Scientist: The target is biliverdin-producing heme oxygenase from Caulobacteraceae.

Target sequence: MSQPAIIEALREATGEAHKALETDIDLFGRVAETDSRRDLVARFHRLHAAVEPAVEPWLKDMPGLEFSQRRRAEGIAQDLSDLGGRPLTTRPPHVASAAEALGWWYVLEGSSLGGRVIHRTLLGQGKDLLGLSFLHPYGADTGDWWRRFVEVLDASDRREPKARPDVLAGGVAGFRYAHEVLCGD

Starting minibinder: MKRRLKKNVEITEEEYDIFVKRLAKLDIFSGEPLYEEMGKLGLTDEQIEKLVLEMRKEARKRQ

The two are predicted to dock like this:
Amino acid sequence: MSQPAIIEALREATGEAHKALETDIDLFGRVAETDSRRDLVARFHRLHAAVEPAVEPWLKDMPGLEFSQRRRAEGIAQDLSDLGGRPLTTRPPHVASAAEALGWWYVLEGSSLGGRVIHRTLLGQGKDLLGLSFLHPYGADTGDWWRRFVEVLDASDRREPKARPDVLAGGVAGFRYAHEVLCGD
Amino acid sequence: MKRRLKKNVEITEEEYDIFVKRLAKLDIFSGEPLYEEMGKLGLTDEQIEKLVLEMRKEARKRQ
Repeated sequence: MSQPAIIEALREATGEAHKALETDIDLFGRVAETDSRRDLVARFHRLHAAVEPAVEPWLKDMPGLEFSQRRRAEGIAQDLSDLGGRPLTTRPPHVASAAEALGWWYVLEGSSLGGRVIHRTLLGQGKDLLGLSFLHPYGADTGDWWRRFVEVLDASDRREPKARPDVLAGGVAGFRYAHEVLCGD
Repeated sequence: MKRRLKKNVEITEEEYDIFVKRLAKLDIFSGEPLYEEMGKLGLTDEQIEKLVLEMRKEARKRQ
């Protein structure tokens, strides 16, 4: 039997950390109230503002990725400003390799798919969407941007199969970091 | 028993119920598996998103 695809291995390896984050995040509850929405958006900005520079040296020139088009920190800062919030700071993560960086980016990039669905859910419910544009950074192109990222993961895994454990470690670390930033304090 | 999601795309009622239960707990990090799993069934992104909204509406009715 061949090994599972890298995306399947990532999903499996991150399952526990992912579930812990899902248990605590309460996104729909937090966006329902003005103060909690502002805090949540500030924490998403903090997450992206810390992670994007940490992975950028590794990902900026990765073939097929177009990393500069995937950065969200500035857009989330605008959402935060629209809500009258101020940027928060956090300890930046340490990312030591391109393989780890891909695992970290799996976490952040994967949020665009859920964000798209959540945004459409809120819109269909007639909810106020102020400060929530970050949920759908790619709009209708979300699936295409995701699939291109998966292609990059697959290509990297074929080129450097011995680096797979580092990709998986990056994904686990990424979810744990996101959990602390989004749900900690 | 089978439920038709679109022309030539079917799942069992059990599989449908599982999706509905998962979508009751939808969160920002939950979307990645949906695109992968439903895409393998042959659904387009627009069909996936529309179906997810329908199943989520069903999930809330069950509560």

All complexes here are modeled, so structures and binding outcomes alike are predictions, not measurements.

What does p.Ile28Leu do in the binder's loop, where Ile28 packs against target Leu27, Phe44, Ser111 and Gly115?

Colleague: It scores below the starting design, which remains the template, our best design so far. The variant has no reliable pose, so it is unclear why moving the side chain's branch matters.

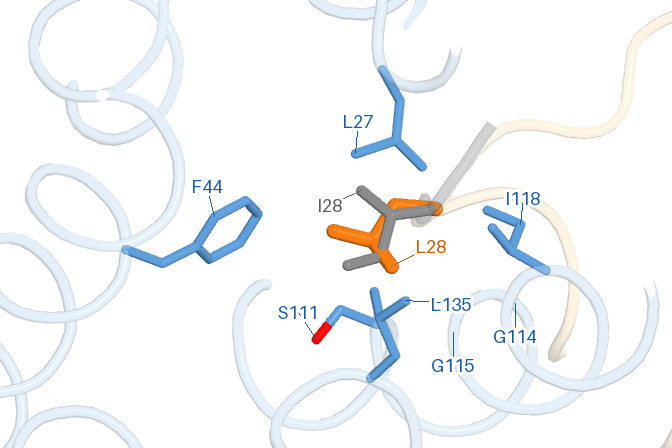
The p.Ile28Leu edit near target Leu27, Phe44 and Ser111, with the old side chain gray, the new one orange and target residues blue. Throughout, dashed lines are the polar contacts of just the one model drawn; the discussion ignores those that don't recur across predictions.

Scientist: Gly31, in the binder's second helix, only grazes target Leu113 and Gly114. What about p.Gly31Val?

Colleague: That is predicted to be neutral and isn't kept. Valine packs against both residues and target Val117, so there seems to be room, but little reward for filling it.

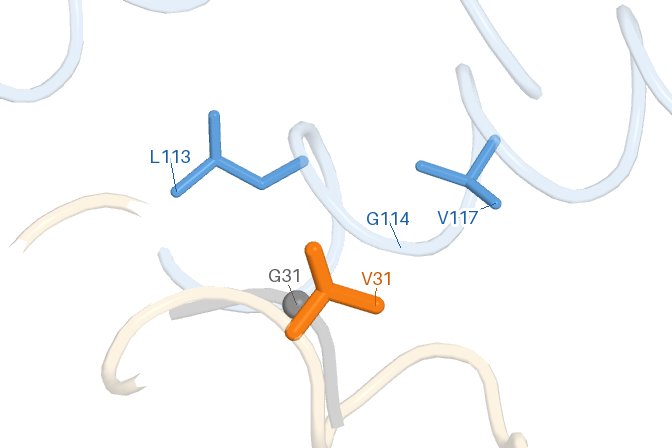
The p.Gly31Val edit with target Leu113, Gly114 and Val117.

Scientist: Binder loop residue Phe29 contacts target His18, Leu21, Val107, Ser111, Phe175 and Leu182, and its backbone hydrogen-bonds to His18. How does p.Phe29Ile fare?

Colleague: It is predicted to impair binding severely, and no dependable pose emerges. A short, branched side chain probably cannot fill this largely hydrophobic pocket as a flat ring does.

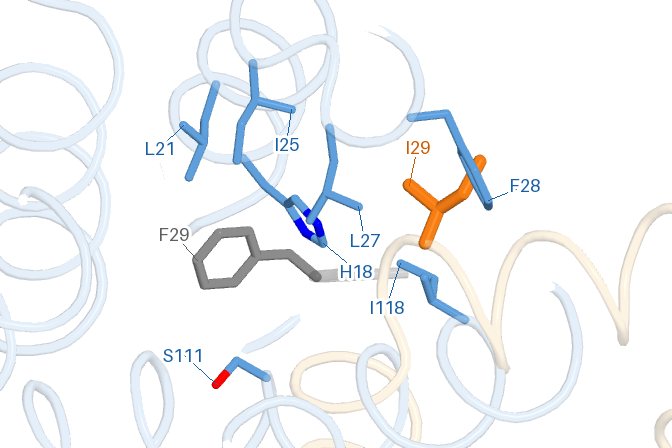
The p.Phe29Ile variant laid onto the template's pose, near target His18, Leu21 and Ser111.

Scientist: Suppose p.Phe29Tyr comes with p.Asp27Glu and p.Glu49Ala. Besides that pocket, this involves the binder's Asp27, which brushes target Glu22, Ile25, Gly114 and Ile118, and its third-helix Glu49, salt-bridged to target Arg116 and Arg120.

Colleague: The variant is far inferior by the score, with an uncertain pose. Burying a hydroxyl or removing the salt bridges could each be costly, but the edits can't be separated.

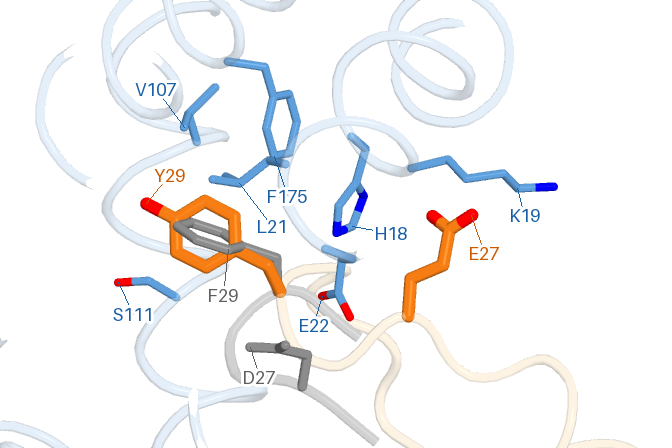
The p.Phe29Tyr and p.Asp27Glu edits with target His18, Glu22, Val107 and Phe175.

Scientist: In the binder's second helix, Tyr35 rests on target Leu113 and Gly143. What happens with p.Tyr35His?

Colleague: It is predicted to be deleterious. The binder can't be placed reliably, but a smaller, more polar ring may cover the target's leucine less well.

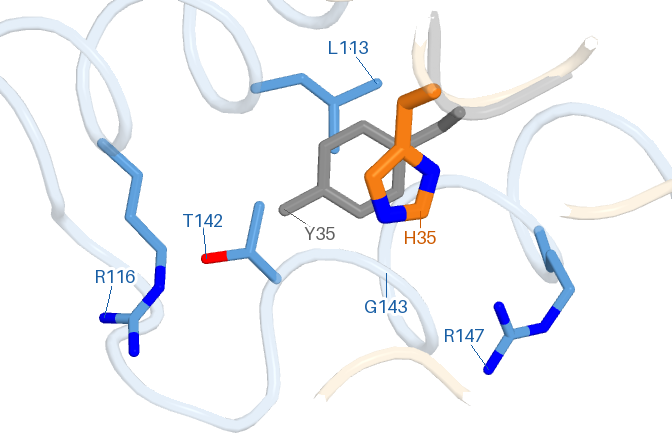
The p.Tyr35His edit with target Leu113, Gly143 and Arg147.

Scientist: And p.Glu32Tyr, p.Tyr35Arg and p.Glu46Met together? Binder Glu32 forms a salt bridge with target Arg11 and lies against Tyr106 and Trp146. Tyr35 covers target Leu113, while binder Glu46 has no lasting contact.

Colleague: That scores far below the template and yields no trustworthy pose. Losing both an ion pair and the ring at 35 is a plausible cause, though no single edit can be blamed.

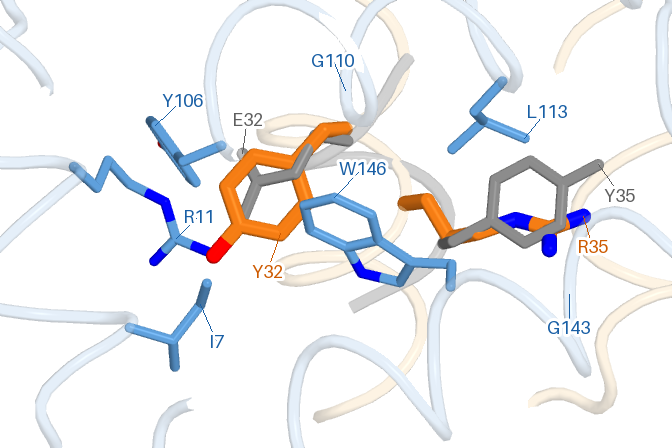
The p.Glu32Tyr and p.Tyr35Arg edits with target Arg11, Leu113 and Trp146.

Scientist: What if p.Phe29Trp enlarges the binder's ring in the pocket between target His18, Val107 and Phe175?

Colleague: It is predicted to be tolerated, with no real gain, so phenylalanine stays. Tryptophan keeps the packing, adds target Gly110 and hydrogen-bonds to the backbone of Val107. Binder Ile28 also gains a backbone hydrogen bond with target Gly114. The pocket apparently accepts either ring.

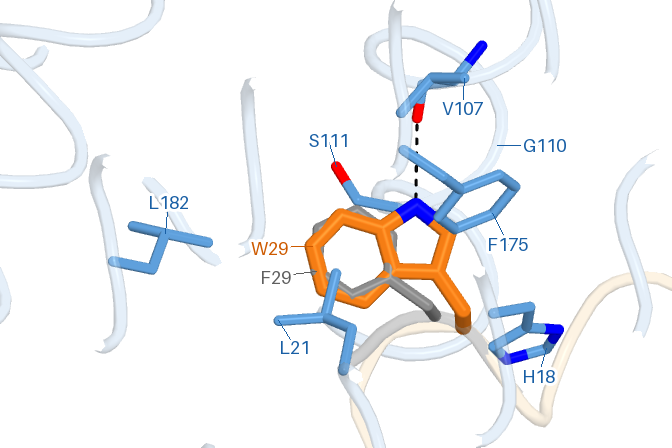
The p.Phe29Trp edit with target His18, Val107, Gly110 and Phe175.

Scientist: Arg56, in the binder's third helix, leans on target Phe28. What comes of p.Arg56Gly?

Colleague: It is predicted to improve binding greatly, and becomes the template. Glycine makes only glancing contact with target Thr121, Gly124 and Gln125. However, binder Val52 now packs against target Arg120 and Thr121, and binder Tyr35 reaches target Val117, although the binder's Glu49 and Leu53 lose Arg120. Removing the long side chain probably lets the helix settle into a better fit.

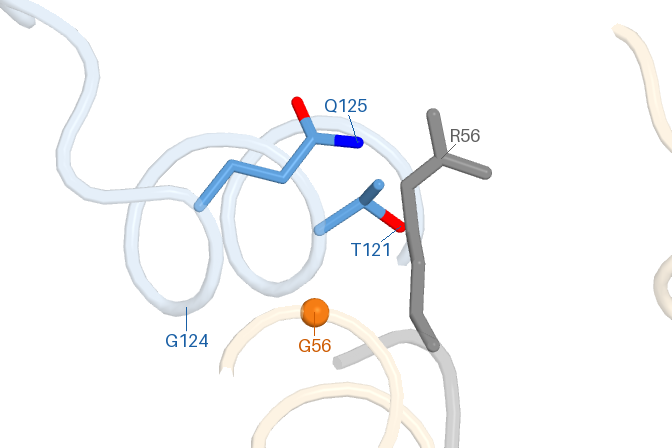
The p.Arg56Gly edit, with the old binder laid onto the new pose, near target Thr121, Gly124 and Gln125.

Scientist: With binder Tyr35 now on target Leu113 and Val117, what does p.Tyr35Arg do alone?

Colleague: It is predicted to be very damaging. Arginine keeps Leu113 but loses Val117, and a backbone hydrogen bond gained between binder Phe29 and target His18 doesn't compensate. A flexible, charged chain seems a poor cover for this hydrophobic patch.

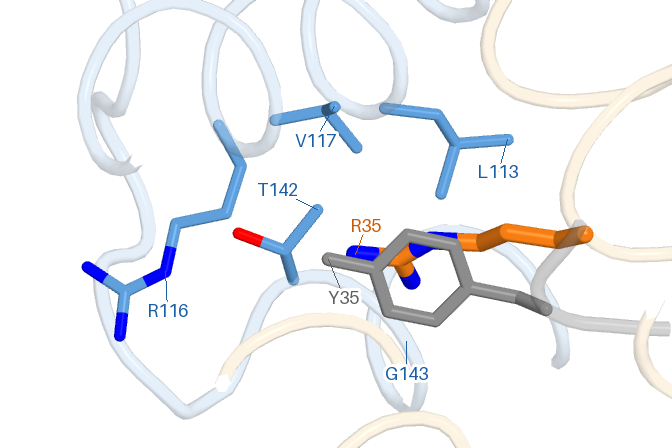
The p.Tyr35Arg edit with target Leu113, Arg116 and Val117.

Scientist: Binder Phe29 still occupies its pocket, from target His18 to Leu182. How about p.Phe29Asn?

Colleague: The variant scores below the template. Asparagine hydrogen-bonds to the backbone of target Val107 but no longer packs against Leu21, Val107 or Leu182. That bond likely offsets only part of the ring's loss.

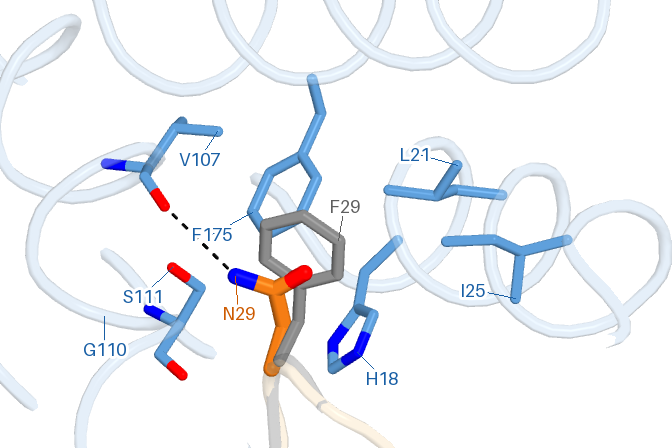
The p.Phe29Asn edit with target His18, Leu21, Val107 and Phe175.

Scientist: Consider p.Leu26Ala, p.Glu32Tyr and p.Glu36Leu. Binder loop residue Leu26 packs against target Val117 and Ile118. Both glutamates pair with target Arg11, and Glu32 also touches Leu113 and Trp146.

Colleague: Together they are predicted to impair binding sharply, leaving the pose unresolved. The target's Arg11 loses both acidic partners and the loop loses hydrophobic bulk; either might be responsible.

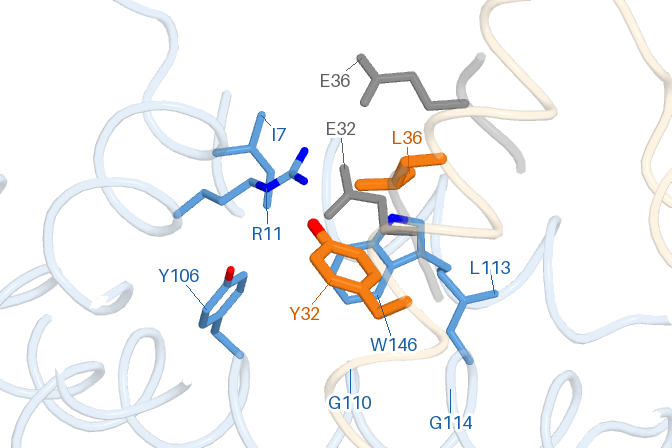
The p.Glu32Tyr and p.Glu36Leu edits with target Arg11, Leu113 and Trp146.

Scientist: What about p.Leu26Met, p.Ile28Leu and p.Pro33Lys? Binder Leu26 sits on target Val117 and Ile118, and binder Ile28 on target Leu27, Phe44, Ser111, Gly115 and Ile118. Pro33, in the binder's second helix, has no steady partner.

Colleague: This is superior by the score, and all three edits enter the template. Met26 lies on target Gly114 and Val117, Leu28 keeps Phe44, Ser111 and Ile118, and Lys33 packs against Arg11. Binder Asp27 also gains contact with target His18. The loop may fit better, but no edit earns individual credit, and p.Ile28Leu alone scores below the starting design.

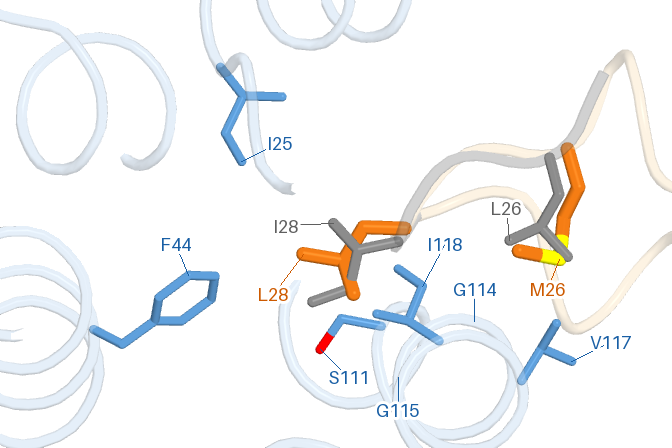
The p.Ile28Leu and p.Leu26Met edits with target Phe44, Gly114, Val117 and Ile118.

Scientist: Lys57, in the binder's third helix, touches target Gly124 and shares a backbone hydrogen bond with it. Does p.Lys57Glu matter?

Colleague: It scores level with the template, so lysine stays. Both contacts survive the charge reversal, as expected if the backbone does the work.

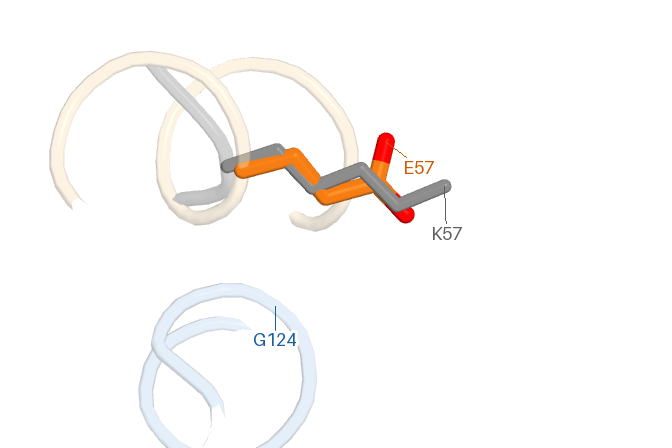
The p.Lys57Glu edit with target Gly124.

Scientist: And p.Tyr35Asp, replacing the binder's ring over target Leu113 and Val117?

Colleague: That is predicted to be strongly deleterious. Aspartate keeps Leu113 and forms a salt bridge with target Arg147, but loses Val117. The binder's Asp27 and Lys33 also lose their packing. Along with histidine and arginine, this suggests that broad nonpolar coverage counts for more here than charge.

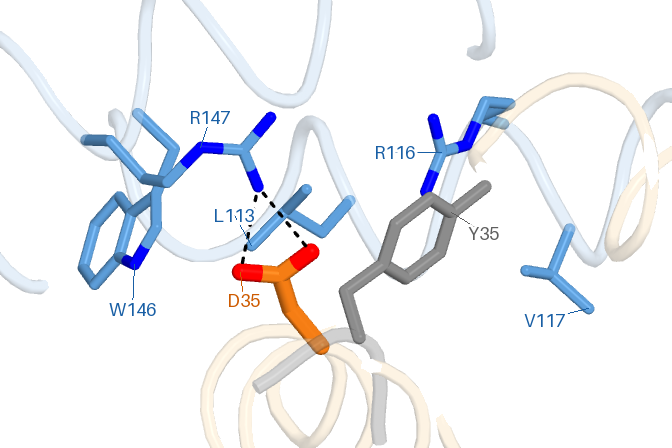
The p.Tyr35Asp edit with target Leu113, Val117 and Arg147.

Scientist: Binder Glu32 pairs with target Arg11 and touches Trp146. What does shortening it with p.Glu32Asp do?

Colleague: It is predicted to be neutral and isn't carried forward. Aspartate keeps both contacts, so either acid seems long enough.

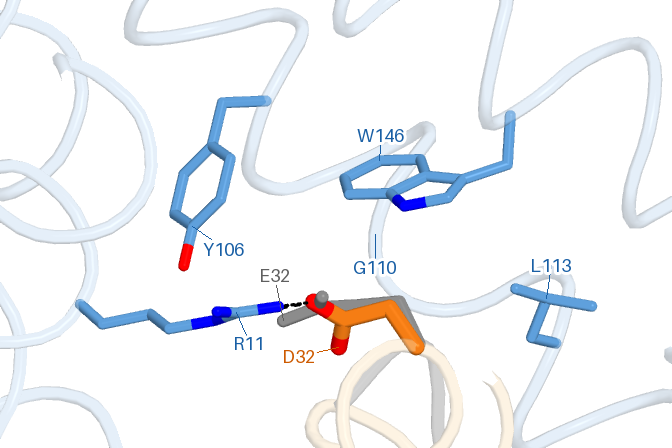
The p.Glu32Asp edit with target Arg11, Tyr106 and Trp146.

Scientist: Binder Gly56 just skims target Thr121, Gly124 and Gln125. How does p.Gly56Ala compare?

Colleague: It scores about the same, and glycine remains. Alanine packs against Thr121 and Gly124, while binder Lys57 loses its backbone hydrogen bond. Small size, more than glycine's flexibility, appears to be what suits this position.

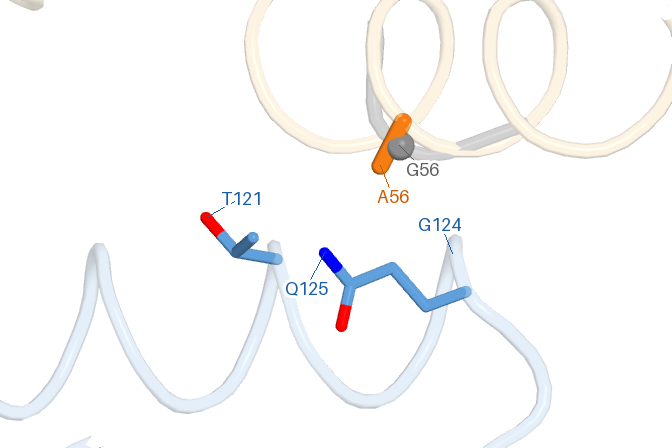
The p.Gly56Ala edit with target Thr121, Gly124 and Gln125.

Scientist: Now combine p.Glu32Asp, p.Gln47Asp and p.Glu49Asp. Binder Glu32 meets target Arg11 and Trp146, binder Gln47 has no stable contact, and binder Glu49 packs and pairs with target Arg116.

Colleague: The combination is predicted to be highly damaging. Asp32 keeps its contacts, Asp47 makes none, and Asp49 pairs with both Arg116 and Arg120. Yet binder Asp27 loses target His18, and binder Tyr35 shifts from target Val117 toward Thr142 and Gly143. Since p.Glu32Asp alone is neutral, suspicion falls on the other aspartates, which may weaken the third helix, as aspartate is a poor helix former.

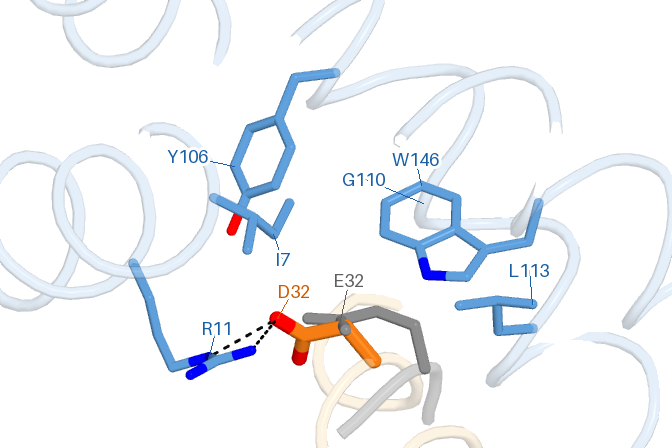
The p.Glu32Asp edit with target Arg11, Leu113 and Trp146.

Scientist: What of p.Leu28Phe, p.Glu49Asp and p.Leu53Lys? Binder Leu28 contacts target Phe44, Ser111 and Ile118, Glu49 pairs with target Arg116, and binder Leu53 rests on target Leu123.

Colleague: The variant is far inferior by the score. The binder's new Phe28 adds target Leu27, Gly114, Gly115 and Leu135, plus a backbone hydrogen bond to Glu22. Asp49 and Lys53 keep their partners, and binder Asp27 loses its packing on target His18. These contacts don't explain so large a drop, and no edit is isolated.

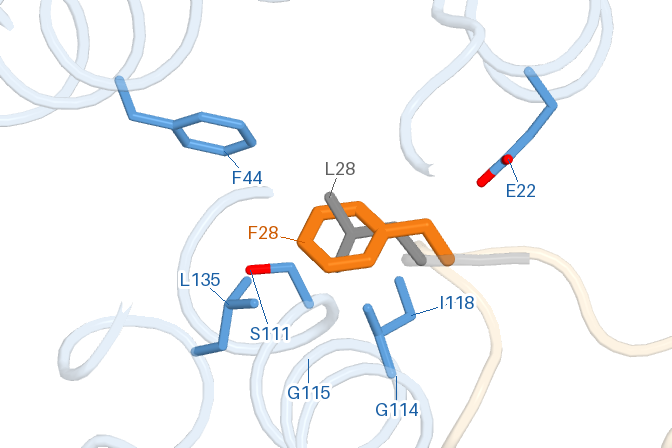
The p.Leu28Phe edit with target Glu22, Phe44, Ile118 and Leu135.

Scientist: Which design comes out best overall?

Colleague: The one carrying p.Leu26Met, p.Ile28Leu, p.Pro33Lys and p.Arg56Gly. It scores far above the start, with a confidently modeled interface.

Final sequence: MKRRLKKNVEITEEEYDIFVKRLAKMDLFSGEKLYEEMGKLGLTDEQIEKLVLEMGKEARKRQ

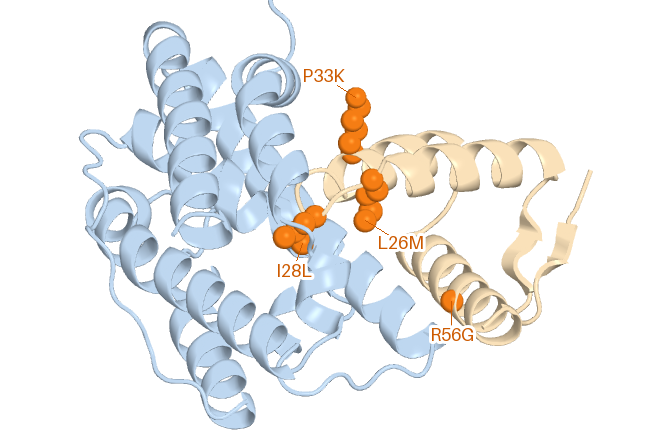
The final complex, with the target pale blue, the binder pale orange and side chains that differ from the start as orange spheres.

Scientist: So what does this target want from a binder?

Colleague: The predictions favor a hydrophobic loop, with phenylalanine or tryptophan at binder position 29 in the pocket lined by target His18, Leu21, Val107 and Phe175. Beside it, the best design has Met26 and Leu28, supported only as a set with Lys33.

In the binder's second helix, they favor Tyr35 over target Leu113 and Val117, and either acid at 32 facing target Arg11, which binder Glu36 also engages. In the third, they favor glycine or alanine at 56, with binder Val52 packed against the target helix around Thr121. The binder's Asp45 and Glu49 pair with target Arg147 and Arg116, though neither is tested alone.

They disfavor isoleucine or asparagine at 29, histidine or either charge at 35, and arginine at 56. Combinations that remove the acid at 32, or shorten or remove Glu49, also score poorly, without a proven culprit. Extra contacts alone are no guarantee, and the largest predicted gain comes from taking a side chain away.